# Mutational analysis of a minibinder against the ribonuclease P protein

The surface covered by this binder combines an exposed β-strand edge, an adjoining hydrophobic patch formed by the sheet and a helix, and a rim rich in lysine and arginine. It belongs to the protein component of ribonuclease P from an unclassified member of the Enterobacteriaceae. The starting design, a 73-residue minibinder, paired its third strand with that edge and laid its second helix over the patch. All structures and binding effects described here were computed, not measured.

Target sequence: MFSFNLTKNKRLITSDFNLIFKKSNKLNNLYFTILNKKNKIQYSRIGIIISKKIVRKIYIRNRFKRIIREYFRLNQYYFLNRDYIIILNNKNVLKINTFYFKRYLKNIWSSFKKKI

Starting binder sequence: DDDDNVIEFKLDMDSPDFEDALIAKIKEVQSMGLPKPQRYRVVGDEHELEFDPDSGDMSLIHAAVAKLQDDDQ

Each variant was made from, and compared with, the best design up to that point, termed the template. Mutations always refer to the binder.

## 1. D1A

Asp1, at the binder's amino terminus, had no persistent contact with the target. Replacing it with alanine left predicted affinity essentially unchanged, and the template was kept. Alanine likewise found no regular partner, suggesting that the terminal side chain's charge mattered little.

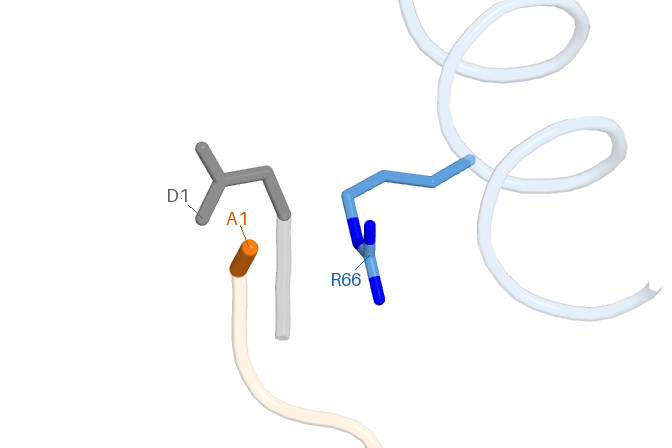
D1A near target Arg66, with the old binder superimposed on the new pose, the old side chain in gray, the new in orange and the target residue in blue. Throughout, dashed lines are the polar contacts of just the one model drawn; the text counts only contacts that most of the models share.

## 2. L49G

Leu49, in the binder's third strand, rested against target Ile49. The glycine variant scored level with the template and was not adopted. Glycine only grazed target Ile48 and Ile49, but binder Met13 and Phe51 now reached target Ile49, with Phe51 also meeting target Gly47. This repacking may have compensated for the missing side chain.

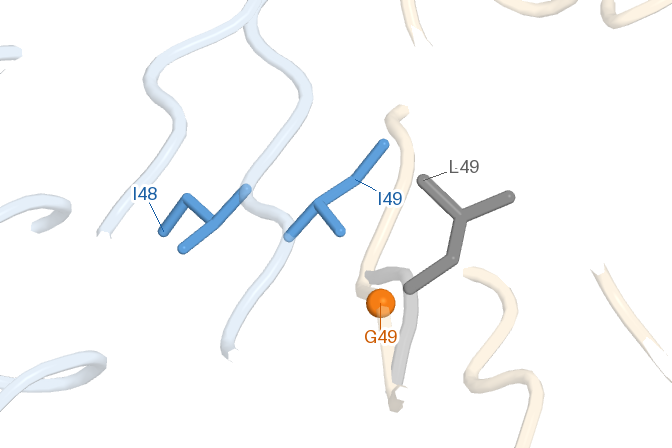
L49G beside target Ile48 and Ile49.

## 3. D1H

The binder's unengaged Asp1 was next changed to histidine. The calculation showed no real preference, so aspartate stayed. Like alanine, histidine formed no lasting contact, consistent with a position outside the interface.

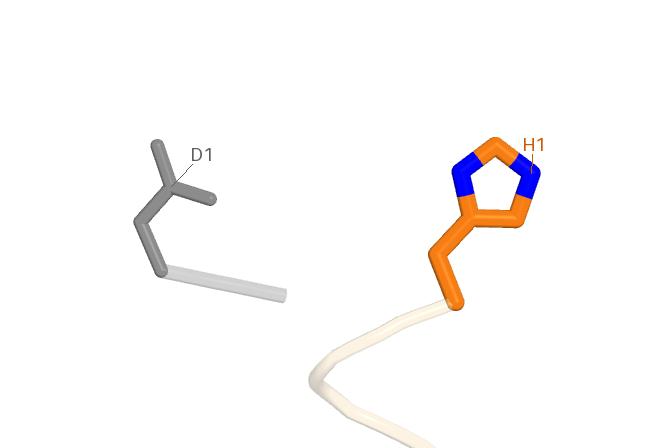
D1H, with the old binder superimposed on the new pose and no target residue near enough to draw.

## 4. S55I

Ser55, in the loop between the binder's third strand and second helix, made only marginal contact with target Arg45. With isoleucine here, predicted affinity was higher, and the variant became the template. Ile55 packed against target Asp83, while binder Asp52 gained packing against target Ile46. The larger nonpolar side chain probably helped the loop sit more closely on the surface.

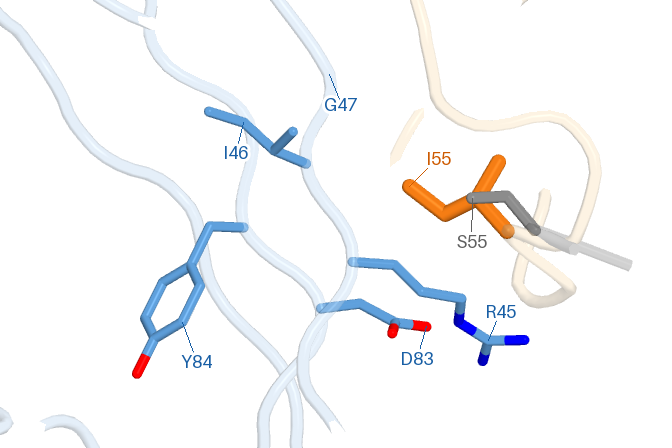
S55I among target Arg45, Ile46, Gly47, Asp83 and Tyr84.

## 5. E48D

Binder Glu48 paired its backbone with target Ile50, lay against target Arg61, and formed salt bridges to that arginine and target Lys65. Shortening it to aspartate was strongly disfavored by the calculation, and glutamate was retained. Asp48 nevertheless preserved these interactions and added a salt bridge to target Lys52, so the contacts did not explain the loss.

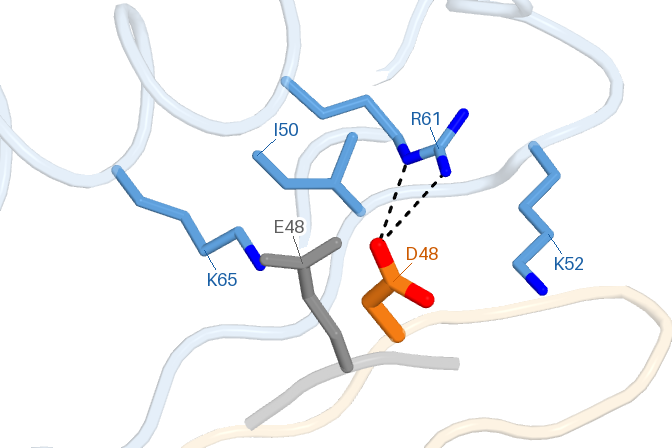
E48D with target Ile50, Lys52, Arg61 and Lys65.

## 6. D52Y/G56E

In the binder's loop, Asp52 packed against target Arg45 and Ile46, hydrogen-bonded to the latter's backbone and formed a salt bridge with target Arg69. Binder Gly56 merely brushed target Arg45 and Asp83. The double mutant scored below the template and was set aside.

Tyr52 kept only the packing against target Ile46, and Glu56 scarcely reached target Arg45. Binder Asp2 and Asp54 gained contacts, while Ile55 parted from target Asp83. Loss of the polar bonds at position 52 is a plausible cause, although neither mutation was tested alone.

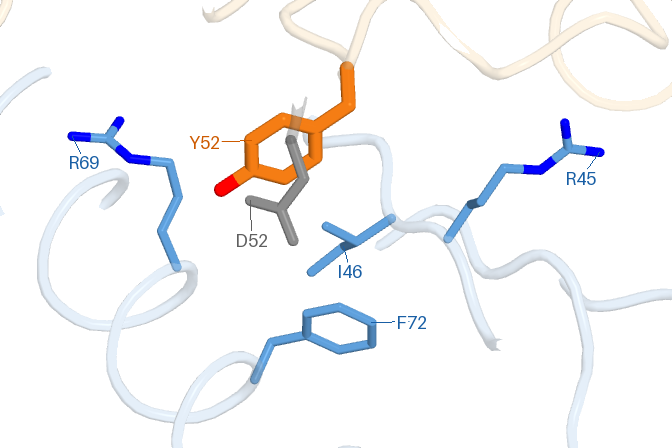
D52Y with target Arg45, Ile46, Arg69 and Phe72.

## 7. H47Y/G56D

His47, on the binder's third strand, lay against target Ile49 and Ser51. It became tyrosine, while the lightly engaged Gly56 became aspartate. The calculation favored this pair, and both mutations entered the template.

Tyr47 had the same partners as histidine, and Asp56 formed a salt bridge with target Arg45. Binder Asp54 gained a hydrogen bond to target Tyr43, whereas Asp52 lost its bridge to target Arg69 and Ile55 its contact with target Asp83. The new charge pair, the larger ring or both may have supplied the gain.

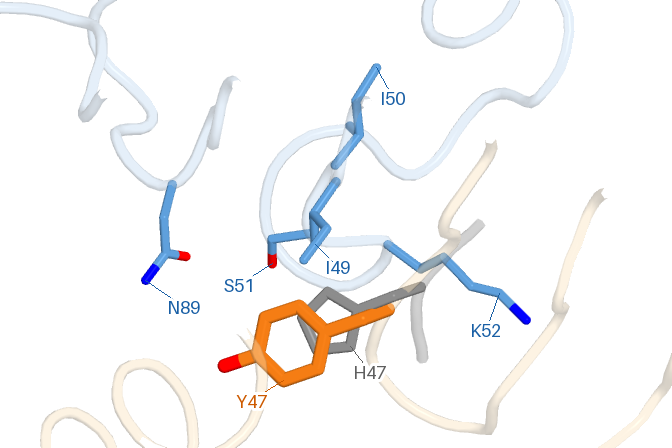
H47Y near target Ile49, Ile50, Ser51, Lys52 and Asn89.

## 8. R39F/D54E

Arg39, on the binder's second strand, touched the similarly charged target Arg69. Binder Asp54 hydrogen-bonded to target Tyr43 and, through its backbone, to target Arg45. Predicted affinity hardly moved when both were mutated, and the template stood. Phe39 still met the arginine and Glu54 kept both bonds, but binder Asp52 lost packing and a hydrogen bond with target Ile46. That loss may have offset any relief of charge repulsion.

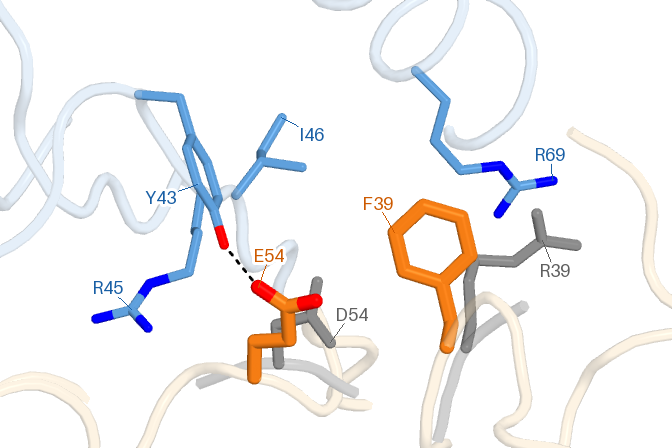
R39F/D54E with target Tyr43, Arg45, Ile46 and Arg69.

## 9. D20G/D56L

This variant replaced two binder aspartates: Asp20, which had no stable target contact from its place in the first helix, and Asp56, the salt-bridge partner of target Arg45. It scored far below the template and was discarded. No reliable bound arrangement emerged. Leucine cannot form the salt bridge and glycine tends to destabilize helices, so either mutation could have contributed.

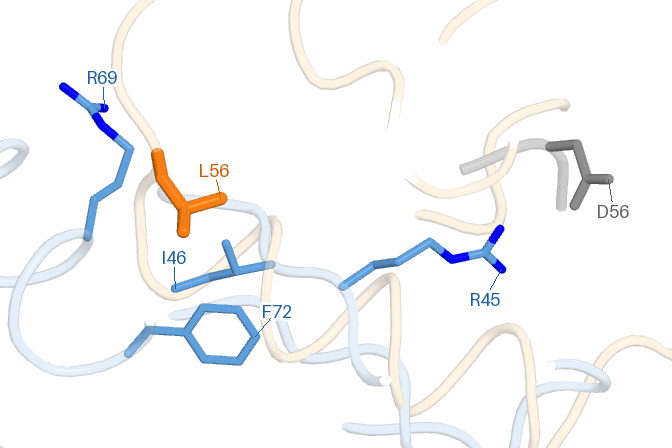
D56L, superimposed on the earlier design's pose, near target Arg45, Ile46, Arg69 and Phe72.

## 10. E48D/L68A

Binder Glu48, then bridging target Arg61 and Lys65 and leaning on target Lys52, was shortened together with Leu68, a second-helix residue touching target Ile49. The result was comparable to the template in predicted affinity and was not carried forward.

Asp48 retained the backbone pairing and both salt bridges. Ala68 made only glancing contact with target Ile49 and Ile87, and binder Lys67 settled against the latter, while Ser59 and Leu60 lost interactions with target Lys37 and Asn36, respectively. The cost of E48D thus seemed to depend on context, though the contacts did not show whether L68A or the updated template made the difference.

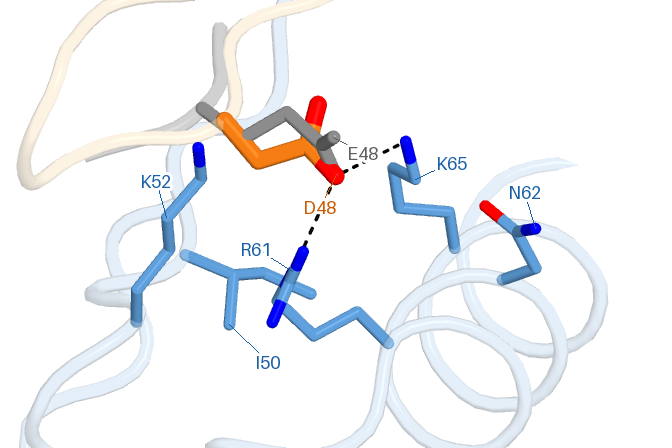
E48D among target Ile50, Lys52, Arg61, Asn62 and Lys65.

## 11. K67M

Lys67, on the binder's second helix, lay against target Lys26, bringing two positive charges together. The methionine variant scored above the template and replaced it. Met67 packed against target Lys22, Lys26 and Thr33. An uncharged, flexible side chain probably removed the repulsion while fitting the hydrocarbon portions of those lysines.

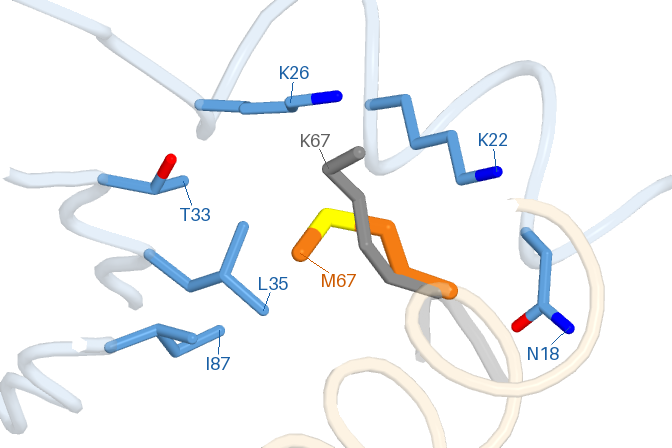
K67M with surrounding target residues, including Lys22, Lys26 and Thr33.

## 12. E48D/S59E

Binder Glu48, still paired with target Arg61 and Lys65, was mutated along with Ser59, which hydrogen-bonded to target Lys37 from the second helix. Predicted affinity was much lower, and neither mutation was kept. Asp48 formed salt bridges with target Lys52, Arg61 and Lys65, while Glu59 bridged to target Lys37 and touched target Phe17 and Phe21. These apparently favorable contacts left the decline unexplained. It resembled that of E48D alone, but S59E may also have contributed.

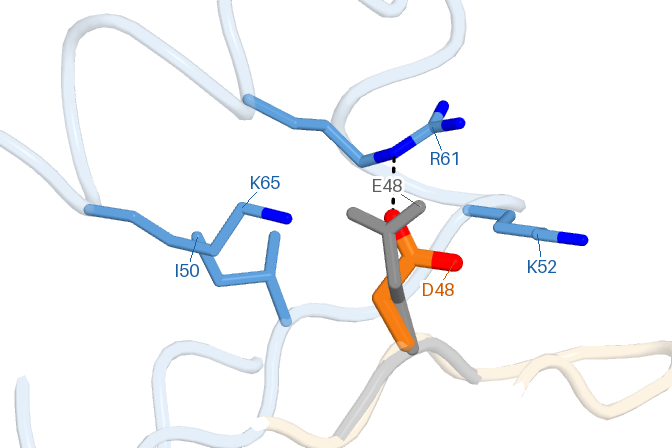
E48D beside target Ile50, Lys52, Arg61 and Lys65.

## 13. I55L

Binder Ile55 by now rested on target Arg45. Its exchange for leucine was neither favored nor disfavored, so isoleucine remained. Leu55 met the same arginine, and binder Asp57 came near the like-charged target Asp83. The site appeared to accept either branching pattern in a nonpolar side chain of this size.

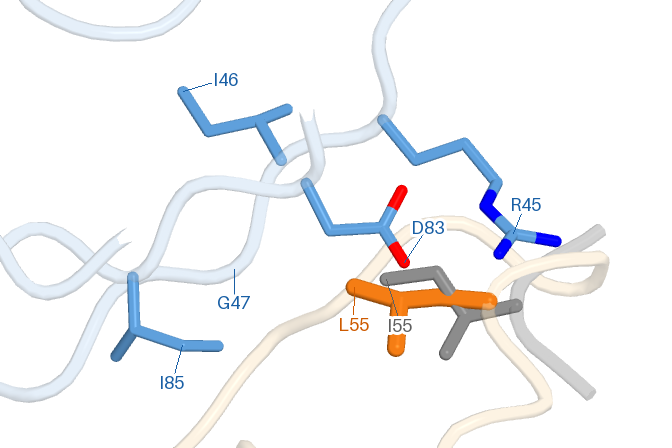
I55L with target Arg45, Ile46, Gly47, Asp83 and Ile85.

## 14. D45P

Asp45, in the loop before the binder's third strand, only skimmed target Lys52. Proline was disfavored by the calculation and was not retained. Its contact was equally slight and offered no explanation. Proline may have constrained a loop whose flanking residues, Gly44 and Glu46, hydrogen-bonded to target Lys52, or the lost negative charge may have mattered.

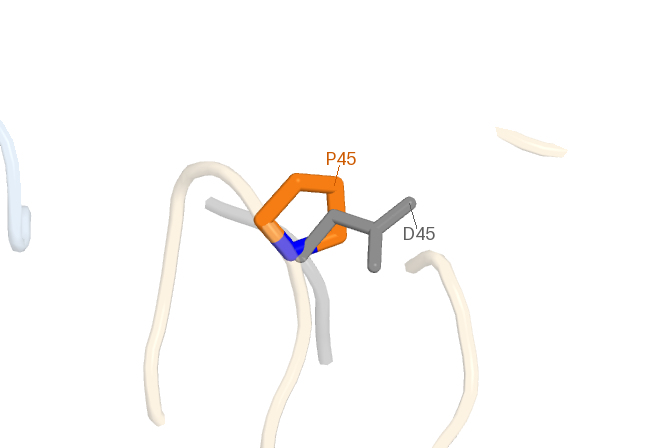
D45P, with no target residue close enough to be shown.

## 15. E48Y

Tyrosine was substituted for binder Glu48, which engaged target Ile50, Lys52, Arg61 and Lys65. Predicted affinity fell far below that of the template, which was kept. The variant could not be placed on the target with confidence. A bulky neutral ring was probably a poor substitute for a carboxylate among these basic residues.

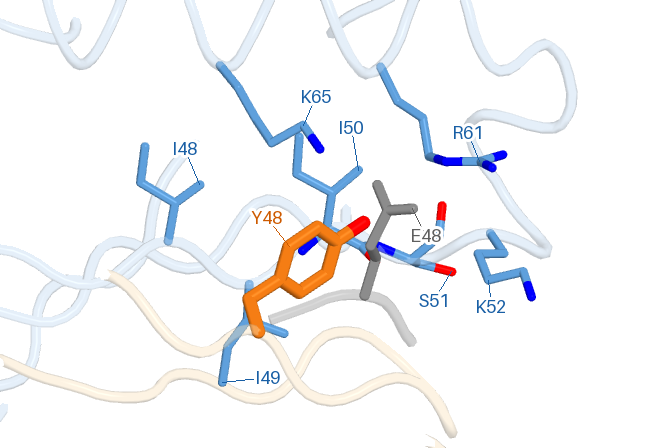
E48Y, overlaid on the earlier design's pose, with target residues including Ile50, Lys52, Arg61 and Lys65.

## 16. E48Q/L68F

Here the binder's salt-bridging Glu48 became glutamine, and Leu68, which contacted target Ile49, became phenylalanine. The calculation heavily disfavored the combination, and it was dropped. Its position on the target was too uncertain for contacts to be assigned. Glutamine preserves length but removes charge, which could account for the result, although crowding by Phe68 could not be excluded.

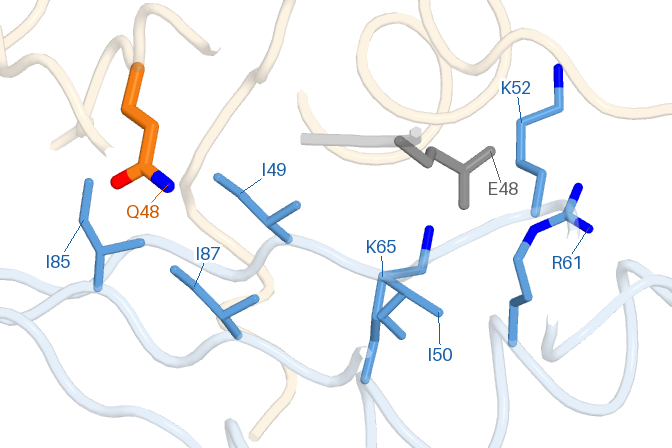
E48Q, overlaid on the earlier design's pose, near target residues including Ile50, Lys52, Arg61 and Lys65.

## 17. M67R

Binder Met67, nestled against target Lys22, Lys26 and Thr33, was changed to arginine. This variant scored below the template, so methionine stayed. Arg67 still touched both lysines but lost the threonine and returned a positive charge to the vicinity of target Lys26. Together with K67M, this suggested that an uncharged side chain suited the site better than a basic one.

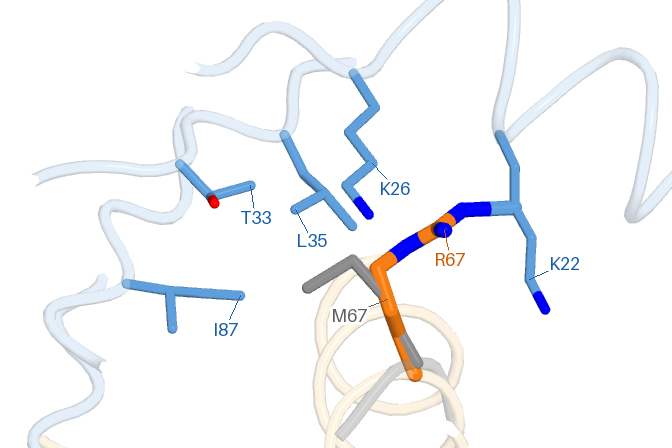
M67R with target Lys22, Lys26, Thr33, Leu35 and Ile87.

## The final design and the target's preferences

The best design was variant 11, carrying H47Y/S55I/G56D/K67M. Its predicted affinity was far higher than that of the starting design, and its interface was modelled with confidence.

Final binder sequence: DDDDNVIEFKLDMDSPDFEDALIAKIKEVQSMGLPKPQRYRVVGDEYELEFDPDIDDMSLIHAAVAMLQDDDQ

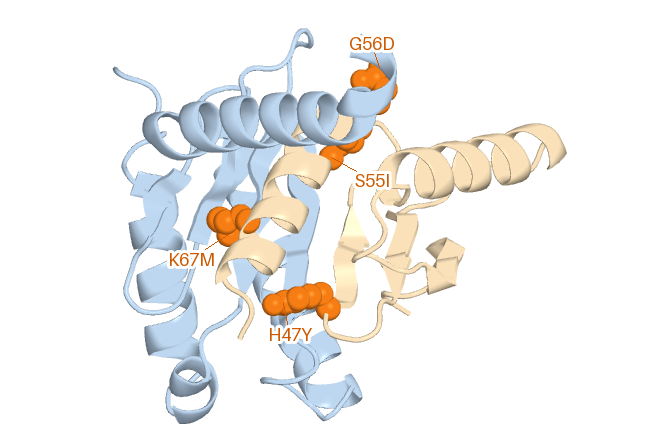
The final complex, with the target in pale blue, the binder in pale orange and side chains that differ from the start as orange spheres.

The predictions favored a binder whose backbone, at positions 46, 48, 50 and 52, paired with target Lys52, Ile50, Ile48 and Ile46, respectively. Acidic side chains along this stretch met the basic rim, with Glu48 reaching target Arg61 and Lys65, and Glu50 reaching target Lys65 and Arg69. Glutamate was the safest choice at position 48, where aspartate was tolerated in only one combination. In the following loop, the calculation favored isoleucine or leucine at 55, and aspartate at 56 when introduced with tyrosine at strand position 47.

On the binder's second helix, Leu60, Ile61, Ala63 and Ala64 covered the hydrophobic patch around target Phe21, Leu35 and Ile85, although these positions were never varied. Methionine was preferred to lysine or arginine at 67, whereas positions 1 and 49 tolerated the substitutions tried.

The predictions argued against proline at 45, a neutral residue at 48 and positive charge at 67. Less certainly, because only double mutants were examined, they also argued against replacing Asp52 or Asp56 with large uncharged residues. Added salt bridges alone did not ensure higher predicted affinity, even on this basic surface: the favored binder combined well-placed acids with nonpolar packing.